A tyrosine on a helix, with a ring for nonpolar contact and a hydroxyl for hydrogen bonding, is the landmark of this site on the target, a PilZ domain-containing protein from Acidobacteriota. The binder is a 79-residue minibinder. All structures and binding outcomes here come from computation, and none has been measured.

Target sequence: MPTSNCRLPISMADPAVQLQRLYLAGFEMQTFDRFPKCVGVVRDNCIALLVPTPDGLQMLGTPGWRMGEVMGVLVETEGRQVFQAKQEIIEATPERLENLRRFRDELTKLIRCESPSAPSH

Starting binder: MSEREREWRRLERRMMREMRRWARENLPDPEERRELLRQYRSFLAEARAEGRPLGEFFAPPEQYYAAMALIVRARRAAA

Predicted complex (target, then binder):
């Protein structure tokens, strides 16, 4: 379901360059038989799914918790937060939620590529 | 040429050979293989420019290769 007004220019973003930056920042990569068009990026037990597009890597949904070779999605059930993948549930403890927040922040910074005014030496 | 530069070139050649072998085994389309190798050489150049030793990024290299191949396929499909 495309949103026509979400085509803001990510003019500096090449998905290959974005992948390189993520790898150099310590993210591990993962691919999936069931999602052949997605790249998973993993760090600190957090995982996000990225789709390469002409405008760069686009995040599919929100980051989750790596549960083996799948992503546990953060959901609320019966008044508590959990990461859920198929039939498995892991509690979303405050520590895990903090890791997820740090992961999301760094991932967003790296894939949304700020202006090239960053210092170089 | 300095000894560090020679070490970098030896590592680069080894990594390119391993990527080329992986591409032969996993990407039947010759055009996809060529694009993957071009992108991977660019990756190694960036790692060198940032001063990072190539050895720090070897394991697990297959997942990185597979992710880059996926990007190459997506780019070709959009063309």
């Amino acid at each position: 379901m495309p949103t026509s007004n979400c085509r803001l220019p990510i003019s500096m973003a090449d998905p290959a360059v974005q992948l390189q930056r993520l790898y150099l920042a310590g993210f591990e990569m993962q691919t999936f038989d069931r999602f052949p068009k997605c790249v998973g990026v993993v760090r600190d037990n957090c995982i996000a799914l990225l789709v390469p597009t002409p405008d760069g890597l686009q995040m599919l949904g929100t980051p989750g918790w790596r549960m083996g070779e799948v992503m546990g999605v953060l959901v609320e059930t019966e008044g508590r937060q959990v990461f859920q993948a198929k039939q498995e549930i892991i509690e979303a403890t405050p520590e895990r939620l903090e890791n997820l927040r740090r992961f999301r922040d760094e991932l967003t910074k790296l894939i949304r590529c700020e202006s090239p005014s960053a210092p170089s030496h | 040429m300095s000894e560090r530069e020679r070490e970098w070139r030896r590592l680069e050649r080894r990594m390119m050979r391993e990527m080329r072998r992986w591409a032969r085994e996993n990407l039947p389309d010759p055009e996809e293989r060529r694009e993957l190798l071009r992108q991977y050489r660019s990756f190694l150049a960036e790692a060198r420019a940032e001063g990072r030793p190539l050895g720090e990024f070897f394991a697990p290299p297959e997942q990185y290769y597979a992710a880059m191949a996926l990007i190459v396929r997506a780019r070709r499909a959009a063309a």

Each design is compared with the parent sequence, the best binder so far. Mutations always refer to the binder. The starting binder has no reliable placement on the target, so its contacts are unknown.

## Design 1

Problem: L70D replaces a leucine in helix 3 with a short, acidic side chain. How does the design fare?

Solution: It underperforms in silico, and its placement stays uncertain. Aspartate's poor fit to helices may contribute.

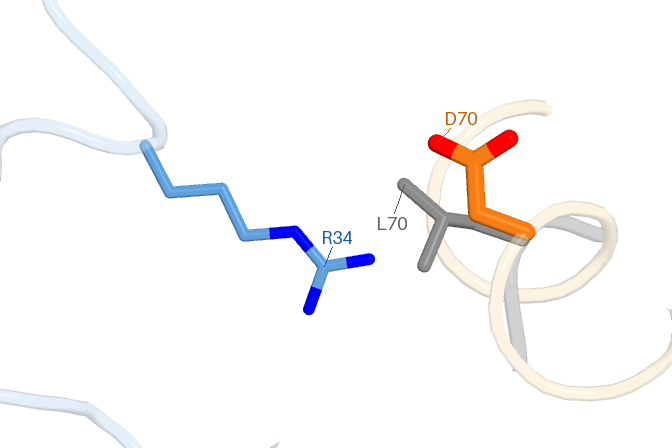
L70D near target R34, with the old binder laid onto the new pose, the old side chain gray, the new one orange and target residues blue. Dashes in these pictures mark polar contacts in a single prediction; only those that persist from model to model count as bonds in the text.

## Design 2

Problem: F57I trades an aromatic loop residue for a branched aliphatic one. Does the prediction move?

Solution: Hardly at all. The binder still has no dependable pose from which to read contacts.

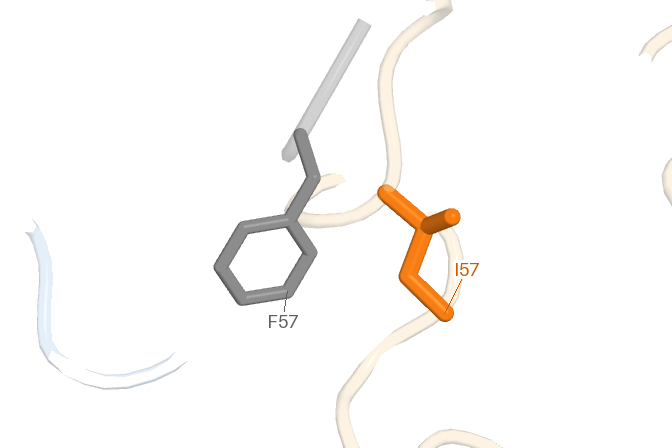
F57I, with the old binder overlaid on the new pose and no target residue near enough to draw.

## Design 3

Problem: In helix 3, L70I moves a branch closer to the backbone and A74L adds nonpolar bulk. What follows?

Solution: The design is computed to be level with the parent sequence. I70 lies against target T31, K37 and V39, and L74 against K37 and P52, but these contacts bring no predicted advantage.

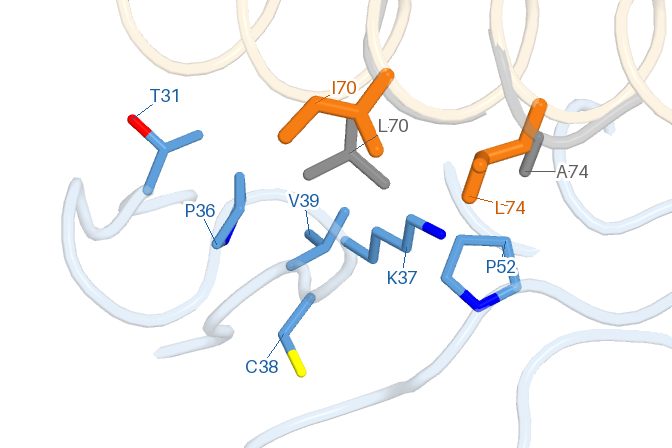
L70I and A74L with target T31, P36, K37, C38, V39 and P52.

## Design 4

Problem: L70I now comes with A67Y, which puts a large ring one helical turn away. How does this pair do?

Solution: It is computed to be unfavorable, with no trustworthy pose. Tyrosine may be too bulky here, though its effect is not isolated.

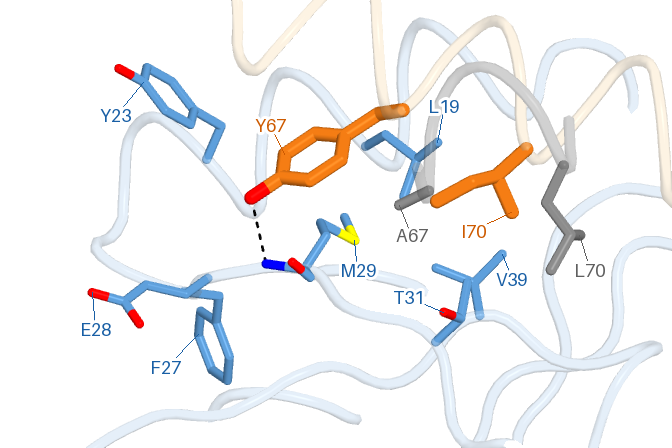
L70I and A67Y with target L19, Y23, F27, E28, M29, T31 and V39.

## Design 5

Problem: A67E swaps the same helix 3 alanine for glutamate. What is the result?

Solution: The design underperforms in silico and cannot be placed reliably. Both substitutions at 67 are consistent with a preference for a small side chain.

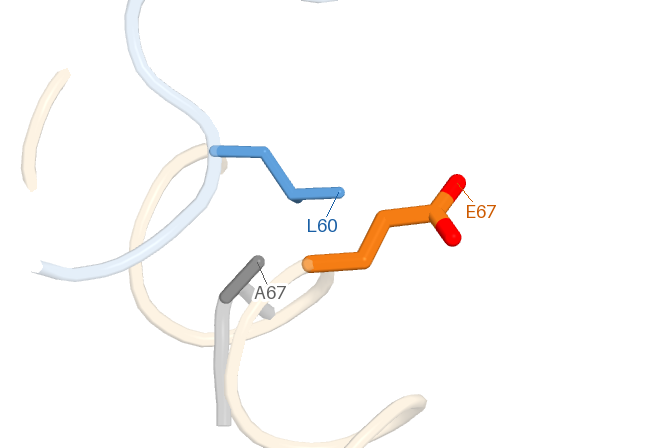
A67E near target L60, with the old binder superimposed on the new pose.

## Design 6

Problem: F57D puts a negative charge in place of the loop phenylalanine. Does it matter?

Solution: The computed outcome is essentially unchanged. D57 makes no lasting contact with the target, which may explain the tolerance.

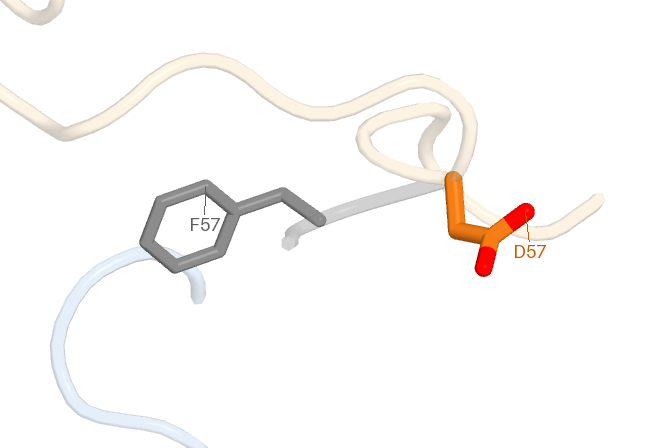
F57D, with the old binder laid onto the new pose and no target residue within drawing range.

## Design 7

Problem: R75N replaces a long, positive side chain in helix 3 with a short, neutral one. What happens?

Solution: The mutation is neutral in silico. With the pose unresolved, no contacts explain why.

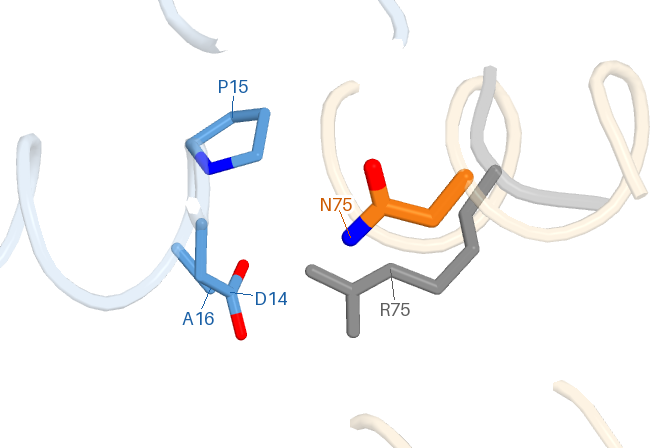
R75N with target D14, P15 and A16.

## Design 8

Problem: S42L makes helix 2 more hydrophobic, while L70K adds a positive charge to helix 3. What is the net effect?

Solution: Little difference is computed, and the placement remains doubtful. The separate effects are unknown.

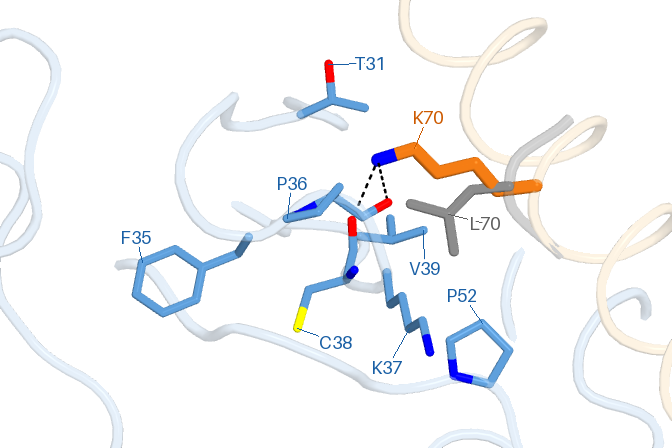
L70K with target T31, F35, P36, K37, C38, V39 and P52.

## Design 9

Problem: A66E turns a helix 3 alanine into glutamate. How does it compare?

Solution: It roughly matches the parent sequence in silico. E66 only grazes target T31, so its charge probably stays in solvent.

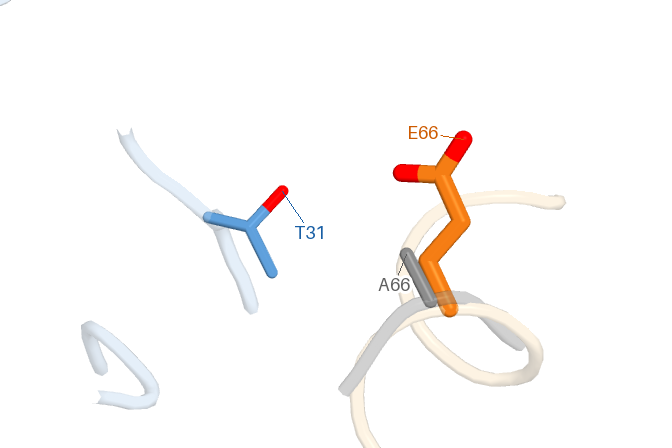
A66E beside target T31.

## Design 10

Problem: F57Y adds a hydroxyl to the loop ring, and L70P puts proline in helix 3. What is predicted?

Solution: The pair is computed to be unfavorable, and no clear pose emerges. Proline lacks the backbone NH that a helix uses for hydrogen bonding, making it the likelier cause, though this is untested.

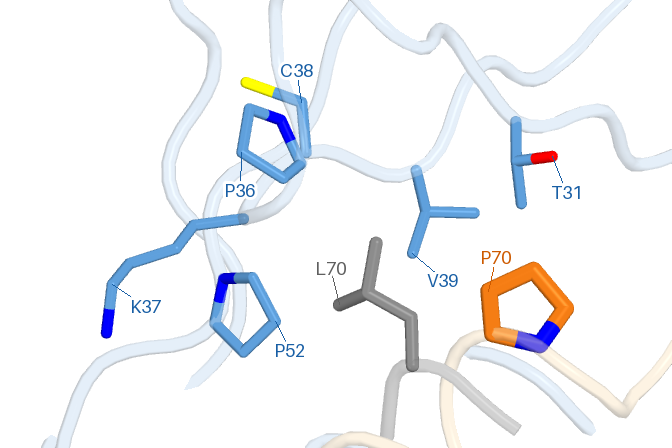
L70P with target T31, P36, K37, C38, V39 and P52.

## Design 11

Problem: R52V exchanges a loop arginine for a compact, nonpolar residue. How does the binder respond?

Solution: It underperforms in silico. Arginine's reach or hydrogen bonding may matter, but there is no reliable pose to confirm this.

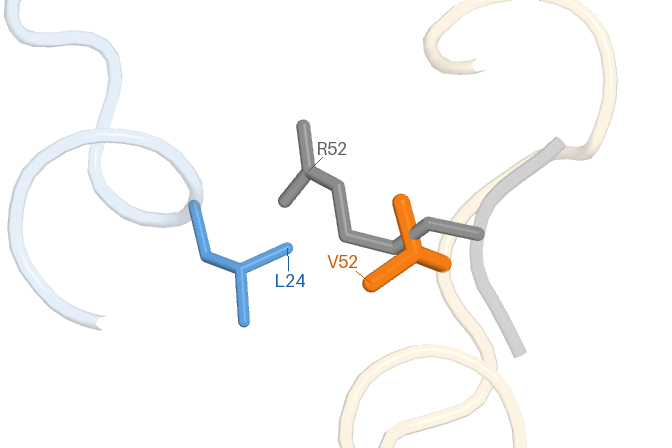
R52V beside target L24.

## Design 12

Problem: R75E reverses a charge in helix 3. What does that do?

Solution: The reversal is computed to be unfavorable, and the pose stays uncertain. Since neutral asparagine is tolerated, repulsion of the new acid, perhaps by target D14, is more plausible than a need for positive charge.

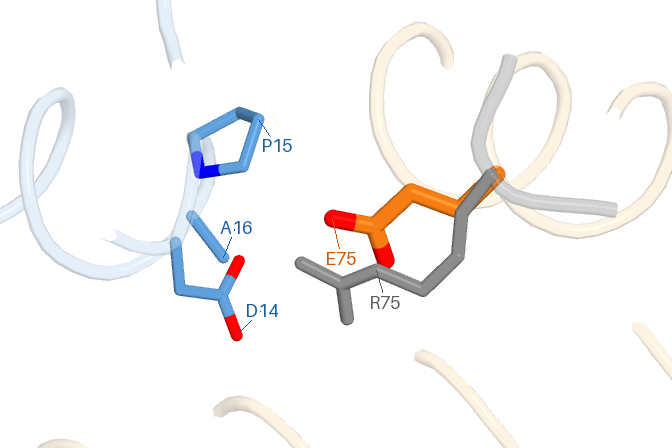
R75E with target D14, P15 and A16.

## Design 13

Problem: A74Y replaces a methyl group in helix 3 with a phenolic side chain. Does the outcome shift?

Solution: It stays about even in silico. Y74 rests on target P52 and T53 and hydrogen bonds to the T53 backbone, without evident benefit. No mutation has been kept so far.

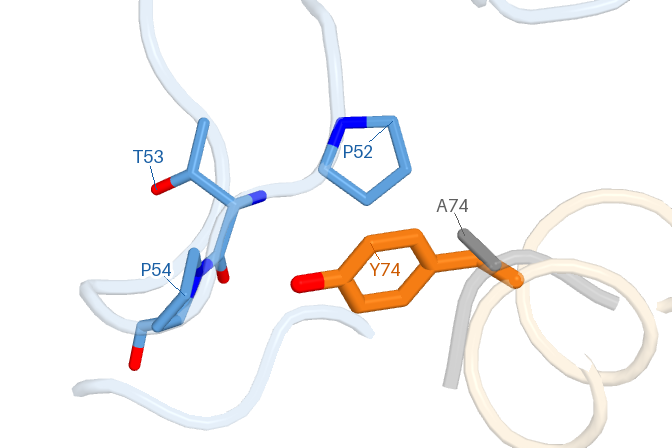
A74Y with target P52, T53 and P54.

## Design 14

Problem: F43L replaces a ring in helix 2 with a smaller aliphatic group, and Y64F removes a hydroxyl in helix 3. What comes of the pair?

Solution: It outperforms the parent sequence in silico by a wide margin, and both mutations are carried forward. L43 meets target A16, V17 and Q20, while F64 meets Q20, Y23 and M29. A slimmer residue at 43 and a less polar ring at 64 may let the binder settle against the target helix, but neither can be credited alone.

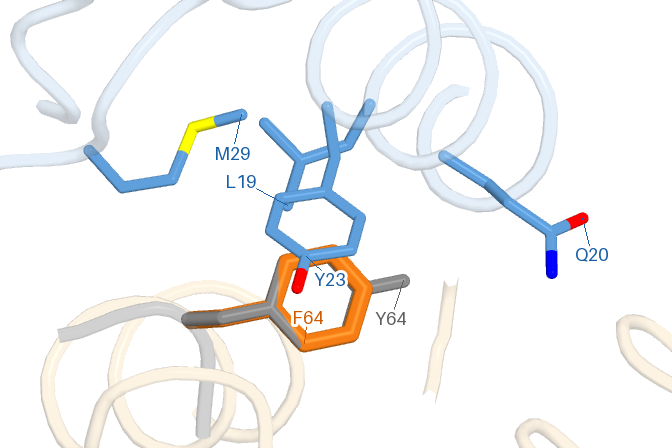
Y64F with target L19, Q20, Y23 and M29.

## Design 15

Problem: W8Q puts glutamine in place of a helix 1 tryptophan that has no persistent target contact. What is the effect?

Solution: The mutation is computed to be favorable and joins the parent sequence. Q8 also stays off the target, but the interface shifts. Target Q20 gains hydrogen bonds from binder S42 and from the side chain and backbone of binder Q39. Meanwhile, binder L43 leaves target V17, and binder P60 and P61 leave target Y23. The effect is presumably indirect, perhaps through the arrangement of the binder's helices.

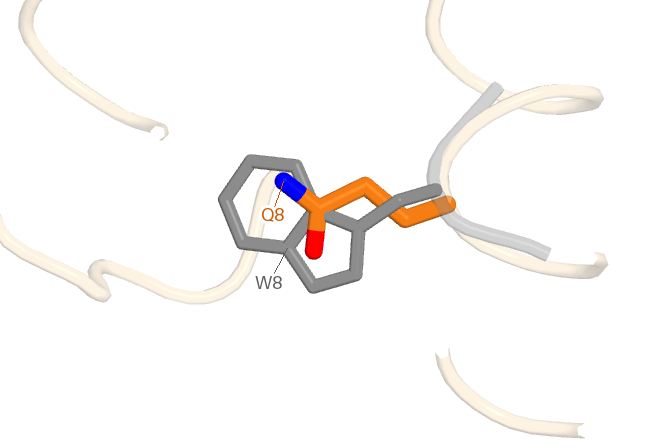
W8Q, with the old binder overlaid on the new pose and no target residue close enough to show.

## Design 16

Problem: In helix 2, L43 now touches target Q20, Y23 and L24, and E46 touches L24. How do L43M and E46Y fare together?

Solution: They underperform in silico and are dropped. M43 and Y46 keep the same partners, and binder A47 and M68 gain contact with target L24 and Q20, respectively. However, the hydrogen bonds from binder S42 to target Q20 and from binder Q63 to the target M29 backbone disappear, as does the contact of binder A67 with target L19. The new side chains may nudge the binder out of register.

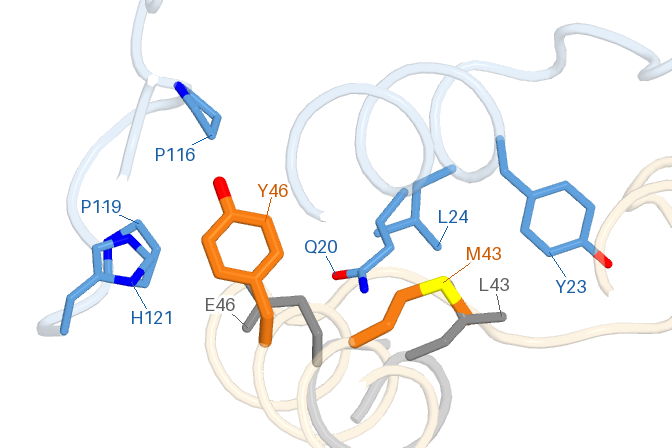
L43M and E46Y with target Q20, Y23, L24, P116, P119 and H121.

## Design 17

Problem: E56P introduces proline at a loop position with no stable target contact. What happens?

Solution: The mutation is computed to be strongly unfavorable and is discarded. The binder no longer has a reliable placement. Proline restricts the backbone and may distort the loop that presents neighboring residues to the target.

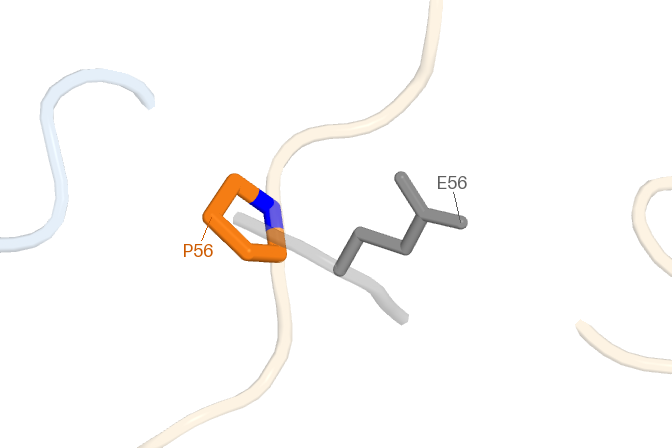
E56P, with the variant laid onto the earlier design's pose and no target residue near enough to draw.

## Design 18

Problem: L70 in helix 3 contacts target P36, K37, V39 and P52. What does L70I do by itself?

Solution: It outperforms the parent sequence in silico and is kept. I70 retains target K37 and V39 and trades P36 and P52 for T31, while binder F64 loses contact with target M29. Isoleucine's shape may suit this patch better. Designs 3 and 4 show no gain with it, but they have a different parent sequence and each carries a second mutation.

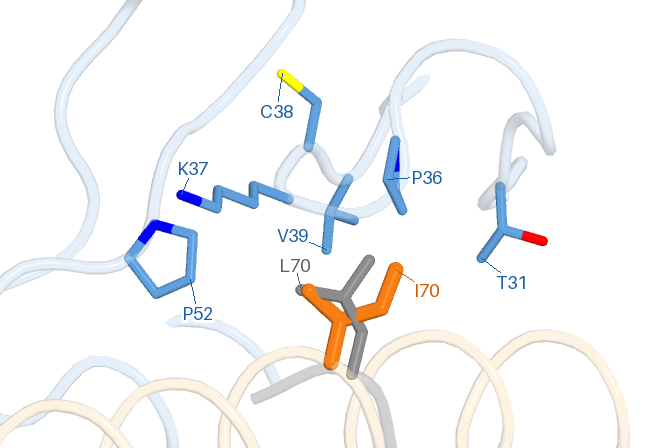
L70I with target T31, P36, K37, C38, V39 and P52.

## Design 19

Problem: Loop residue R52 lies against target L24 and hydrogen bonds to its backbone. How does R52H compare?

Solution: It underperforms severely in silico and is not kept. H52 still touches L24 but loses the hydrogen bond, while binder F64 regains target M29. Histidine probably lacks the reach for that bond, which valine's side chain in design 11 cannot make at all.

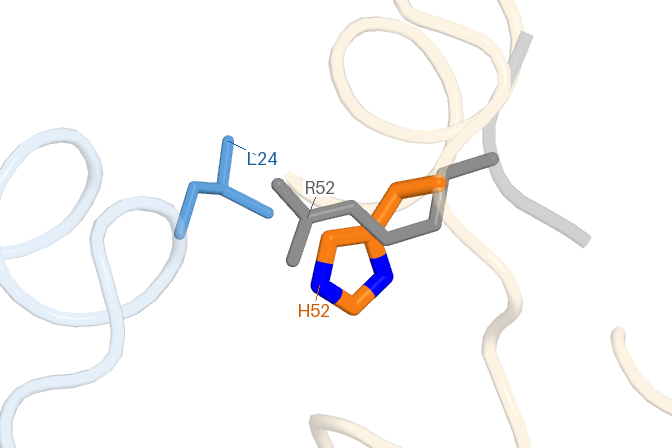
R52H beside target L24.

## The resulting binder

The best overall is design 18, which carries W8Q, F43L, Y64F and L70I. It far outperforms the starting binder in silico, and its interface is predicted with confidence.

Final sequence: MSEREREQRRLERRMMREMRRWARENLPDPEERRELLRQYRSLLAEARAEGRPLGEFFAPPEQFYAAMAIIVRARRAAA

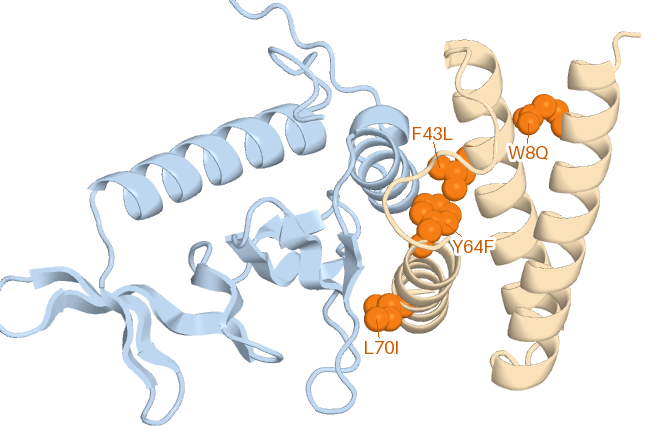
The final complex, with the target pale blue, the binder pale orange and the side chains that differ from the start as orange spheres.

## What the predictions favor

The predictions favor a mostly nonpolar face against the target helix bearing A16, L19, Q20, Y23 and L24. Binder L43 and F64, favored as a pair, flank target Q20 and Y23, with binder F57, M68 and I71 extending the cover. Small binder A67 fits against target L19, M29 and V39, and branched I70 reaches target T31, K37 and V39.

Polar contacts surround this face. Binder R52 and Q63 hydrogen bond to the backbones of target L24 and M29, respectively, binder S42 to target Q20, and the binder A59 backbone to target Y23. Arginine at 52 appears especially important. Binder R75 forms a salt bridge with target D14, although asparagine is tolerated there in the starting binder.

The predictions argue against acids at binder positions 67, 70 and 75, shorter side chains at 52, and proline at 56. Paired mutations also cast doubt on proline at 70, tyrosine at 67, and methionine at 43 combined with tyrosine at 46.